Substitutions in a nanobody designed against UPF0102 protein UX10_C0037G0009

The target was UPF0102 protein UX10_C0037G0009 from Candidatus Magasanikbacteria.

Target sequence: MLGAYGENLAAEFLLRHGFQILARNFRARGAELDIIARKEDALYFVEVKTRSGVSYGAPESAIHYYKQQHMRFAAQIFLARNPSYADNEMHLSSVAVGVDSAARRVRLRFFRDLG

Starting nanobody, numbered sequentially along its chain: QVQLQESGGGLVQAGSSLRLACAATGSTSNINYMGWYRQAPGKQRGMVAIITKNGKPEYADSVKGRFTISRDNAKNTVYLQMNSLKPEDTATYYCHAGEKFTPNANFVVDIYWGQGTQVTVSS

Computed backbone of the complex, before any changes:
Amino acid sequence: MLGAYGENLAAEFLLRHGFQILARNFRARGAELDIIARKEDALYFVEVKTRSGVSYGAPESAIHYYKQQHMRFAAQIFLARNPSYADNEMHLSSVAVGVDSAARRVRLRFFRDLG
Amino acid sequence: QVQLQESGGGLVQAGSSLRLACAATGSTSNINYMGWYRQAPGKQRGMVAIITKNGKPEYADSVKGRFTISRDNAKNTVYLQMNSLKPEDTATYYCHAGEKFTPNANFVVDIYWGQGTQVTVSS
Repeated sequence: MLGAYGENLAAEFLLRHGFQILARNFRARGAELDIIARKEDALYFVEVKTRSGVSYGAPESAIHYYKQQHMRFAAQIFLARNPSYADNEMHLSSVAVGVDSAARRVRLRFFRDLG
Repeated sequence: QVQLQESGGGLVQAGSSLRLACAATGSTSNINYMGWYRQAPGKQRGMVAIITKNGKPEYADSVKGRFTISRDNAKNTVYLQMNSLKPEDTATYYCHAGEKFTPNANFVVDIYWGQGTQVTVSS
């Protein structure tokens, strides 16, 4: 499936760039995060978006706000369950995966901080 | 744009060897790593072996000790020597290449795939 393919590529992409994957598909009451990763003293709570095609639509600011709050809630639950990470710097991040099947090319864009 | 062309697949008996090759052409100056993934029917595509420009290889656990990846930087070609082949190695093998990563807190990487070459290992 396209989404699972994109998440696997995103995880491999992060690993090659020195991240440690702490969790994938983290789910807890009303919260979800695709990837939770660590690099040095920082945590990254990552949403992965996979698309075949070109458009990222407006109104992105309103969607960003609610999505970021949802991610923030999920991050809080993860930290409550894993207090050893409480002092780490934290980032709400995304990986955009664009699939161009005709060119047999995939473009991955990592955004460290949403907002 | 990078194009990848695989060769060397085929039908062999269990215990046999095969050598795959993949040549990269086009805009190849930024290729940082090359390697091989495989996909059996009904399964997701998985990493087999990857090698960087500096020659450091990485292998999936299932092929360590049996497969060897190597690279000829002058020819932009990667090879996979597959020894002691097993029926579970049967898959379409895809050449894979990644371009150099753009530095900063935000990263961009382009990844390319070949068309695939079939390896079939009969018992």

All structures and changes in binding described here were computed, not measured.

1. The first variant combined N106F, V108Y and V109F in CDR3. Binder Asn106 had touched target Phe111 and hydrogen-bonded to the Arg112 backbone, Val108 had rested on target Arg107 and Arg109, and Val109 had touched target Phe13 while pairing backbones with Leu108. Predicted affinity fell far below that of the starting design, which remained the running best. No reliable pose emerged; three added rings may have crowded the paired strands.

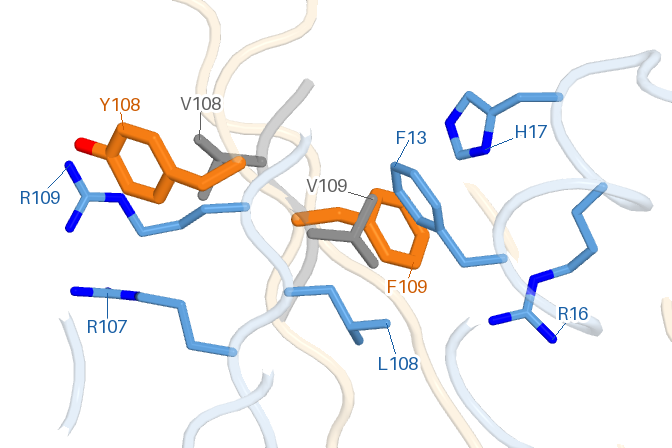
V109F and V108Y near target Phe13, Arg107 and Arg109, with old side chains gray, new ones orange and target residues blue. Each close-up shows one of several predicted models, with close polar atoms joined by dashes; the discussion ignores those that don't recur across predictions.

2. H96D, A105Q and F107Y altered CDR3, where His96 had no stable contact, Ala105 grazed target Phe110 and Arg112, and Phe107 paired backbones with target Phe110. The substitutions were predicted to roughly preserve affinity and were not retained. Binder Asp96 formed a salt bridge with target Arg16, while the other two positions kept their contacts. The added charge pair brought no evident net benefit.

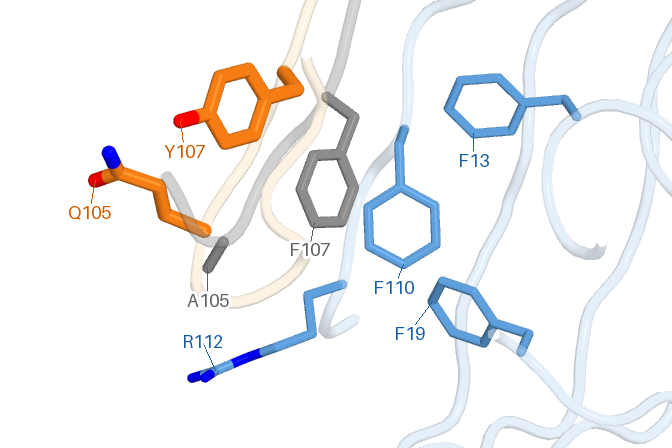
F107Y and A105Q near target Phe13, Phe110 and Arg112.

3. F107N, I111F and Y112F changed binder Phe107 along with Ile111, which lay against target Val106 and Leu108, and Tyr112, which lay against target Arg105. The modelled complex was about as tight as the running best, which stood. Backbone pairing persisted, binder Phe111 met target Leu9, Phe13 and Leu108, and Phe112 stayed on target Arg105. The hydrophobic patch apparently had room for a ring.

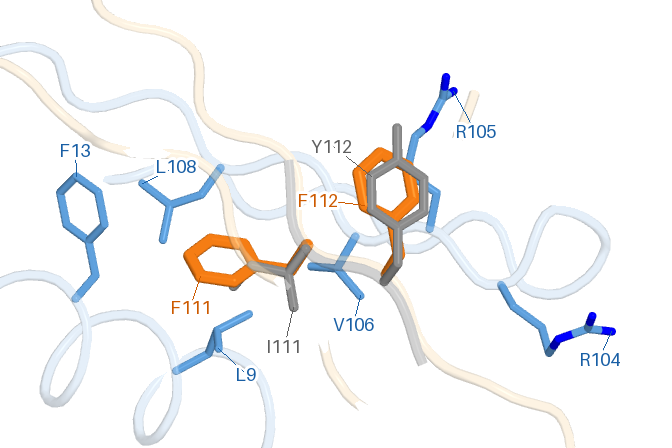
I111F and Y112F near target Leu9, Phe13, Arg105 and Leu108.

4. Y33T, A105T and D110Q replaced CDR1 Tyr33, which touched target Arg16, the lightly engaged Ala105, and Asp110, which touched target Arg105 and formed a salt bridge with Arg107. Predicted binding deteriorated, and the variant was dropped. Thr33 still met target Arg16, Thr105 paired backbones with target Arg112, and Gln110 hydrogen-bonded to target Arg105 while touching Arg107. Losing the salt bridge may have outweighed these gains.

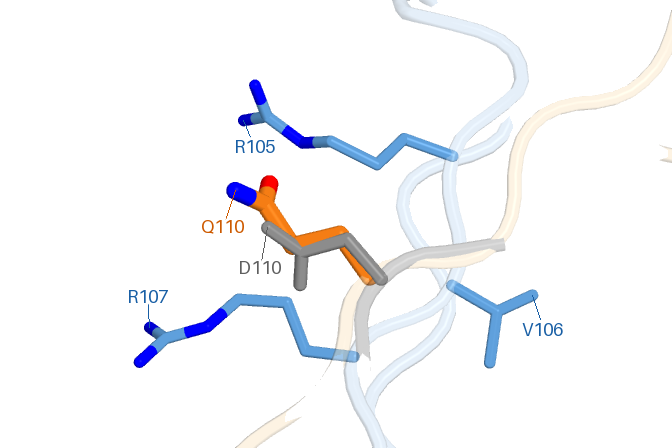
D110Q near target Arg105, Val106 and Arg107.

5. F107W, V108T and I111K lay along the CDR3 strand, whose old residues respectively met target Phe110, Arg107 and Arg109, and Val106 and Leu108. The prediction favored the running best by a wide margin. The variant could not be placed with confidence. A charged lysine facing a hydrophobic patch was a plausible cause, although it was not tested alone.

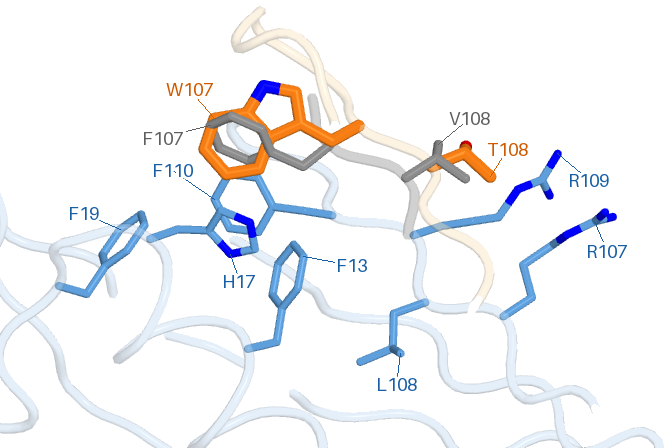
F107W and V108T near target Phe13, Arg107, Arg109 and Phe110.

6. I50W, K100T and A105P replaced CDR2 Ile50, which touched target Arg16, Lys100, which had no stable partner, and Ala105, which grazed target Phe110 and Arg112. Predicted affinity rose, and this variant became the running best. Trp50 stayed on target Arg16, Thr100 reached target His17, and Pro105 settled against target Arg112. Proline may have stiffened the loop, and removing a lysine may have suited this arginine-rich surface.

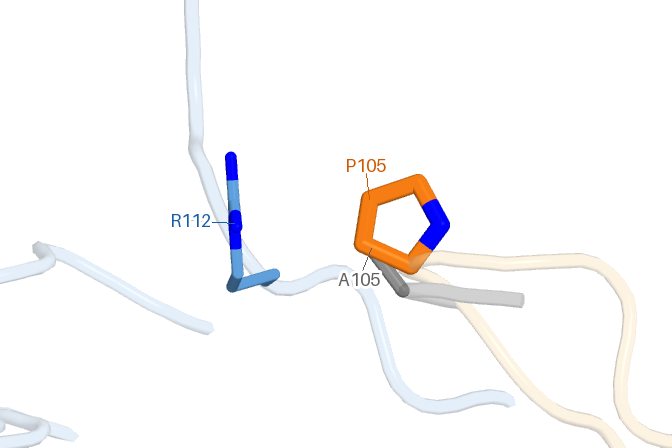
A105P beside target Arg112.

7. T100I, P105R and D110T changed the residues touching target His17, Arg112, and Arg105 and Arg107, respectively. Affinity was predicted to stay about level, and none was kept. Ile100 only grazed target His17, and binder Arg105 placed a like charge against target Arg112. Thr110 exchanged the salt bridge with target Arg107 for a hydrogen bond, suggesting that the charge pair was not indispensable.

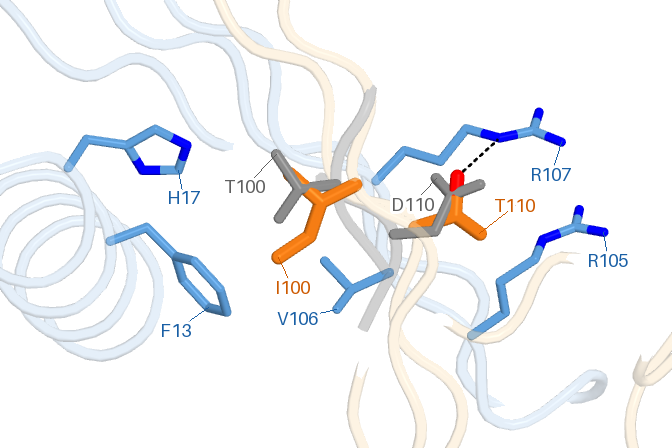
D110T and T100I near target His17, Arg105 and Arg107.

8. W50I and T100V altered the residues resting on target Arg16 and His17. The modelled complex held about as tightly as the running best, which was retained. Ile50 still touched target Arg16, whereas Val100 scarcely reached target His17. Neither Trp50 nor Thr100 therefore seemed essential to the gain in variant 6.

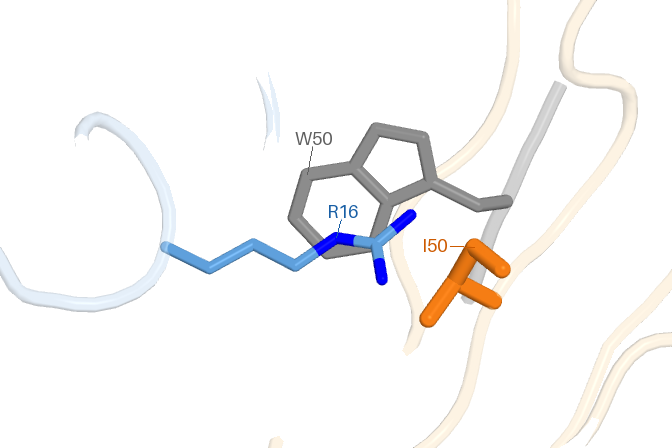
W50I beside target Arg16.

9. N106Q, F107Y and D110A came next. Binder Asn106 had contacted target Phe110, Phe111 and the Arg112 backbone; Phe107 had nestled among target Phe13, His17, Phe19 and Phe110; Asp110 had bridged to target Arg107. Predicted binding deteriorated sharply, and the variant was dropped. Gln106 kept only target Phe111, Tyr107 lost target His17 and Phe19, and Ala110 made little contact. Losing both the hydrogen bond and the salt bridge probably contributed.

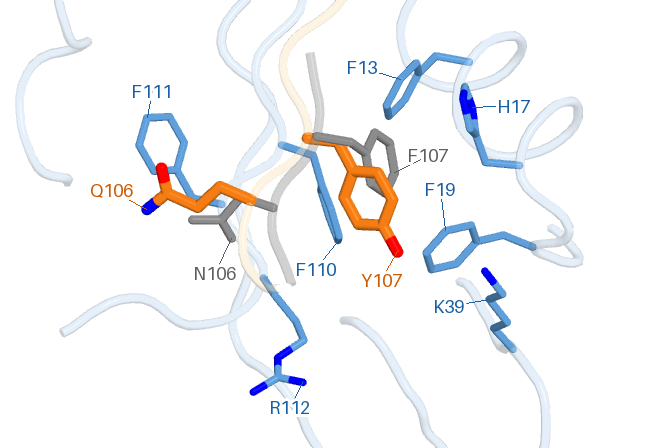
F107Y and N106Q near target Phe13, Phe110, Phe111 and Arg112.

10. Y33R and G98T replaced Tyr33, then hydrogen-bonded to target Arg16, and CDR3 Gly98, which had no stable contact. The predicted advantage went to the variant, making it the running best. Arg33 lay against target Arg16 despite their like charges, and Thr98 met target Phe13. Binder Phe107 also gained target Leu14 and Leu108. Added hydrophobic contact may have outweighed the repulsion.

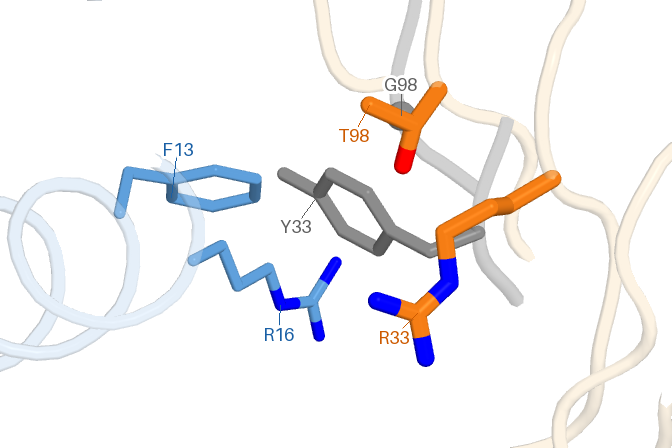
Y33R and G98T near target Phe13 and Arg16.

11. N106Q, V108A and D110T replaced the binder's partners for target Phe110 through Arg112, for Arg107 and Arg109, and for the Arg107 salt bridge. Predicted affinity was greatly lowered, leaving the running best in place. Gln106 kept only target Phe110, Ala108 made glancing contacts, and Thr110 touched only target Arg105. Because variant 7 tolerated D110T, the other two substitutions were the likelier causes.

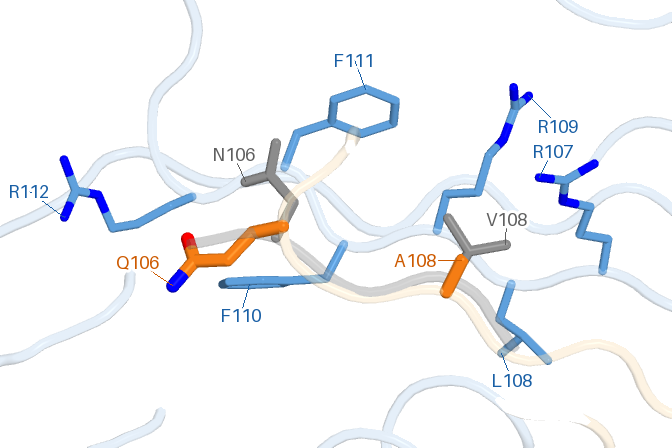
N106Q and V108A near target Arg107, Arg109, Phe110 and Phe111.

12. F107R, V108I and V109P altered the middle of the CDR3 strand. Phe107 had touched target Leu14, His17, Leu108 and Phe110, Val108 had met target Arg107 and Arg109, and Val109 had paired with target Leu108. Affinity was predicted to drop steeply, and the variant was discarded. No dependable pose was found. Proline lacks the amide hydrogen used in strand pairing, and arginine probably suited the largely hydrophobic site poorly.

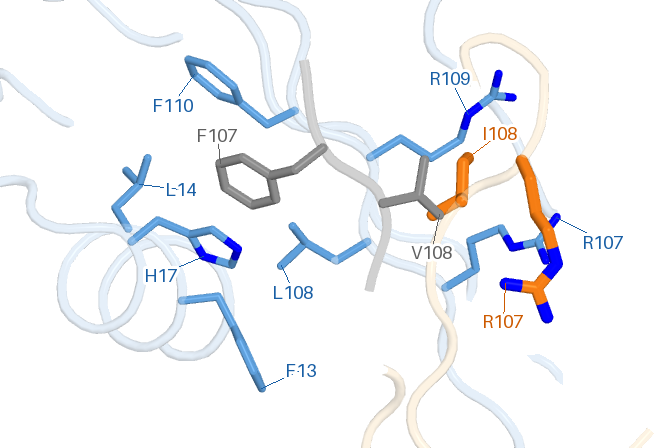
F107R and V108I, overlaid on the earlier design's pose, near target Leu14, His17, Arg109 and Phe110.

13. R33D, N106D and F107H changed Arg33 beside target Arg16, Asn106 at target Phe110 through Arg112, and Phe107 in its hydrophobic site. The modelled complex was less tight than the running best and was not retained. Asp33 hardly reached target Arg16 despite the opposite charge. Asp106 traded its contacts for a salt bridge with target Arg109, and His107 kept only target Phe110. The new charge pair apparently could not offset the lost packing.

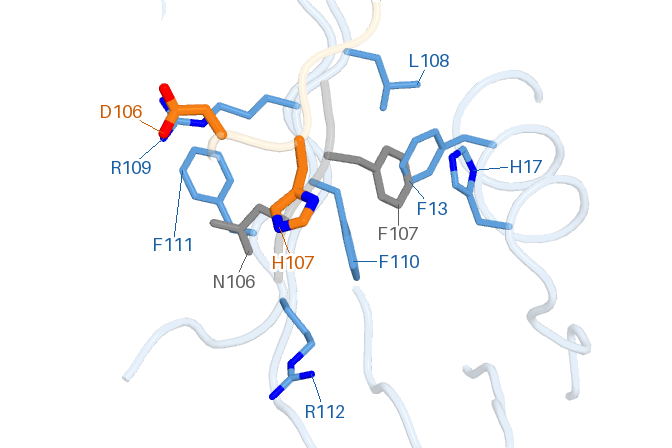
F107H and N106D near target His17, Arg109, Phe110 and Arg112.

14. R33S, H96S and V108T replaced Arg33 beside target Arg16, the unengaged His96, and Val108 on target Arg107 and Arg109. Predicted binding improved, and the variant became the running best. Ser33 and framework Tyr37 hydrogen-bonded to target Arg16, Ser96 had no stable contact, and Thr108 kept both arginines. Exchanging repulsion for hydrogen bonds was a likely reason, though no substitution was isolated.

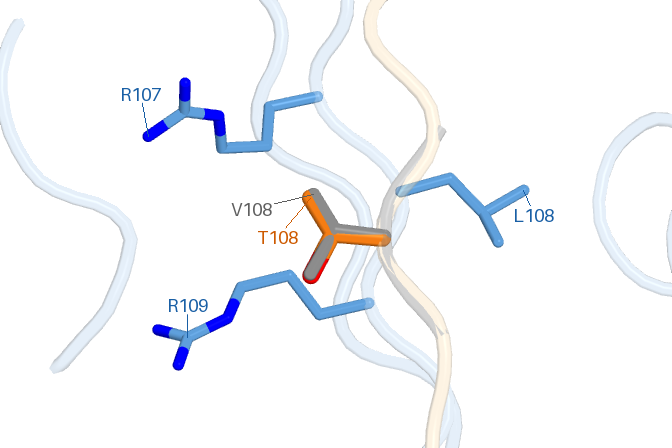
V108T near target Arg107, Leu108 and Arg109.

15. S33P, V109I and I111S altered Ser33, bonded to target Arg16, Val109 on target Phe13, and Ile111 among target Leu9, Phe13 and Val106. The running best held a large predicted advantage. Ile109 gained contacts, but Pro33 lost the hydrogen bond, Ser111 packed against target Phe13 alone, and binder Tyr37 lost target Glu12 and Arg16. An underfilled hydrophobic patch and the broken polar network probably both mattered.

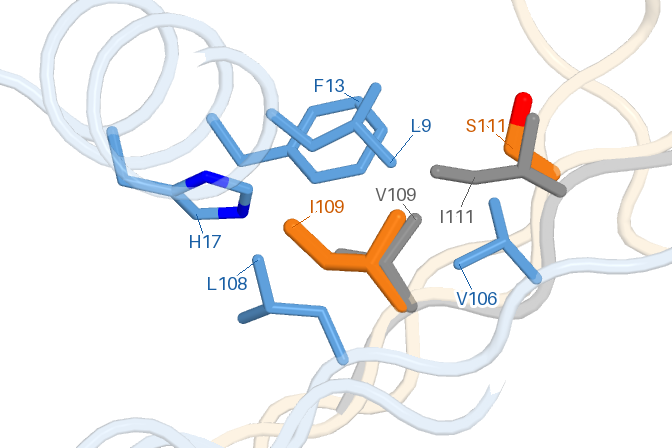
V109I and I111S near target Leu9, Phe13, Val106 and Leu108.

16. F107H, I111L and Y112N replaced Phe107 on target Leu14, His17 and Phe110, Ile111 on target Leu9, Phe13 and Val106, and Tyr112 on target Arg105. Predicted affinity fell sharply, and the variant was dropped. His107 and Leu111 retained only backbone pairing, while Asn112 merely brushed target Arg104 and Arg105. Strand pairing without side-chain packing appeared insufficient.

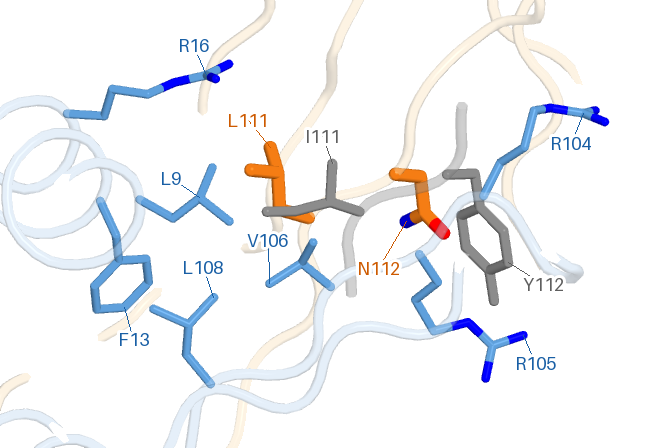
I111L and Y112N near target Leu9, Phe13, Arg105 and Val106.

17. P105Y and N106M changed Pro105, on target Arg112, and Asn106, on target Phe110, Phe111 and the Arg112 backbone. They were predicted to reduce affinity and were not kept. Tyr105 still touched target Arg112, but Met106 retained only target Phe111. Methionine's inability to reproduce the asparagine hydrogen bond was a plausible explanation.

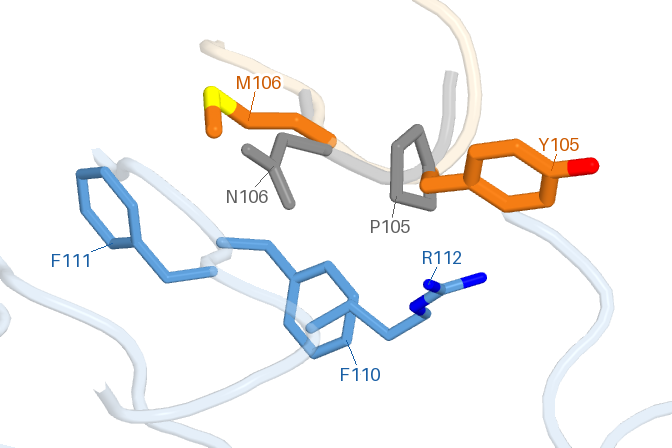
N106M and P105Y near target Phe110, Phe111 and Arg112.

18. P105S, N106H and D110G altered the same two residues along with Asp110, the salt-bridge partner of target Arg107. The complex was predicted to be far weaker than the running best. Without a trustworthy pose, contacts could not explain the result, though serine and glycine may have loosened CDR3.

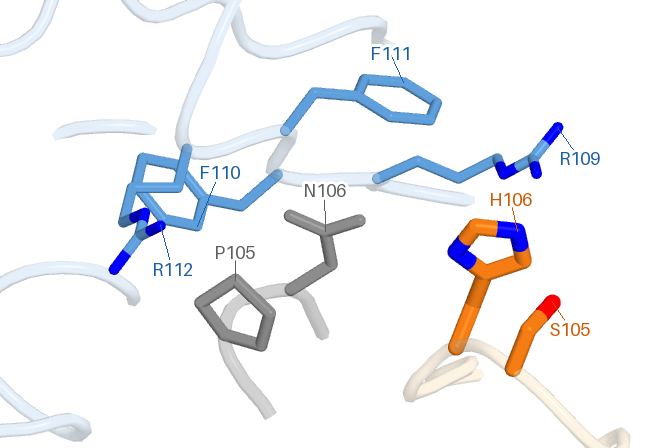
N106H and P105S, overlaid on the earlier design's pose, near target Arg109, Phe110, Phe111 and Arg112.

The best design overall was variant 14, which carried Y33S, I50W, H96S, G98T, K100T, A105P and V108T relative to the start and was predicted to bind far better.

Final sequence: QVQLQESGGGLVQAGSSLRLACAATGSTSNINSMGWYRQAPGKQRGMVAWITKNGKPEYADSVKGRFTISRDNAKNTVYLQMNSLKPEDTATYYCSATETFTPNPNFTVDIYWGQGTQVTVSS

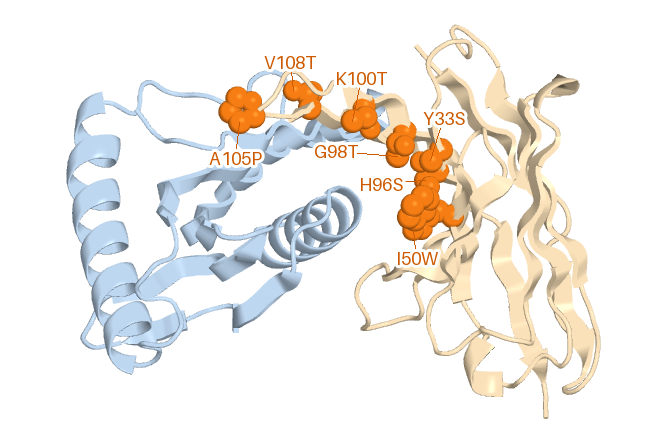
The final complex, with the target pale blue, the binder pale orange and side chains that differ from the start as orange spheres.

The predictions favored a binder strand whose residues 107, 109, 111 and 113 paired backbones with target Phe110, Leu108, Val106 and Arg104. On one face, binder Phe107, Val109 and Ile111, together with nearby Thr98, covered the hydrophobic surface around target Leu9, Phe13 and Leu14. Phenylalanine was also tolerated at 111, as were tyrosine and asparagine at 107 in the starting background. On the other face, the target's arginines were best matched by valine or threonine at 108, aspartate at 110 (or, in one variant, threonine) and an aromatic ring at 112. Beyond the strand, the models favored Asn106 at the target Arg112 backbone, and neutral hydrogen-bonding residues, Ser33 and Tyr37, at target Arg16. Binder positions 50, 100 and 105 were more permissive.

Every variant that replaced binder Asn106 or Val109 was predicted to bind worse, as were those with lysine, serine or leucine at 111, histidine or arginine at 107, or glutamine, alanine or glycine at 110. Because substitutions always came in groups, these individual preferences remained inferences. Overall, the predictions favored preserving strand pairing and close packing over adding salt bridges.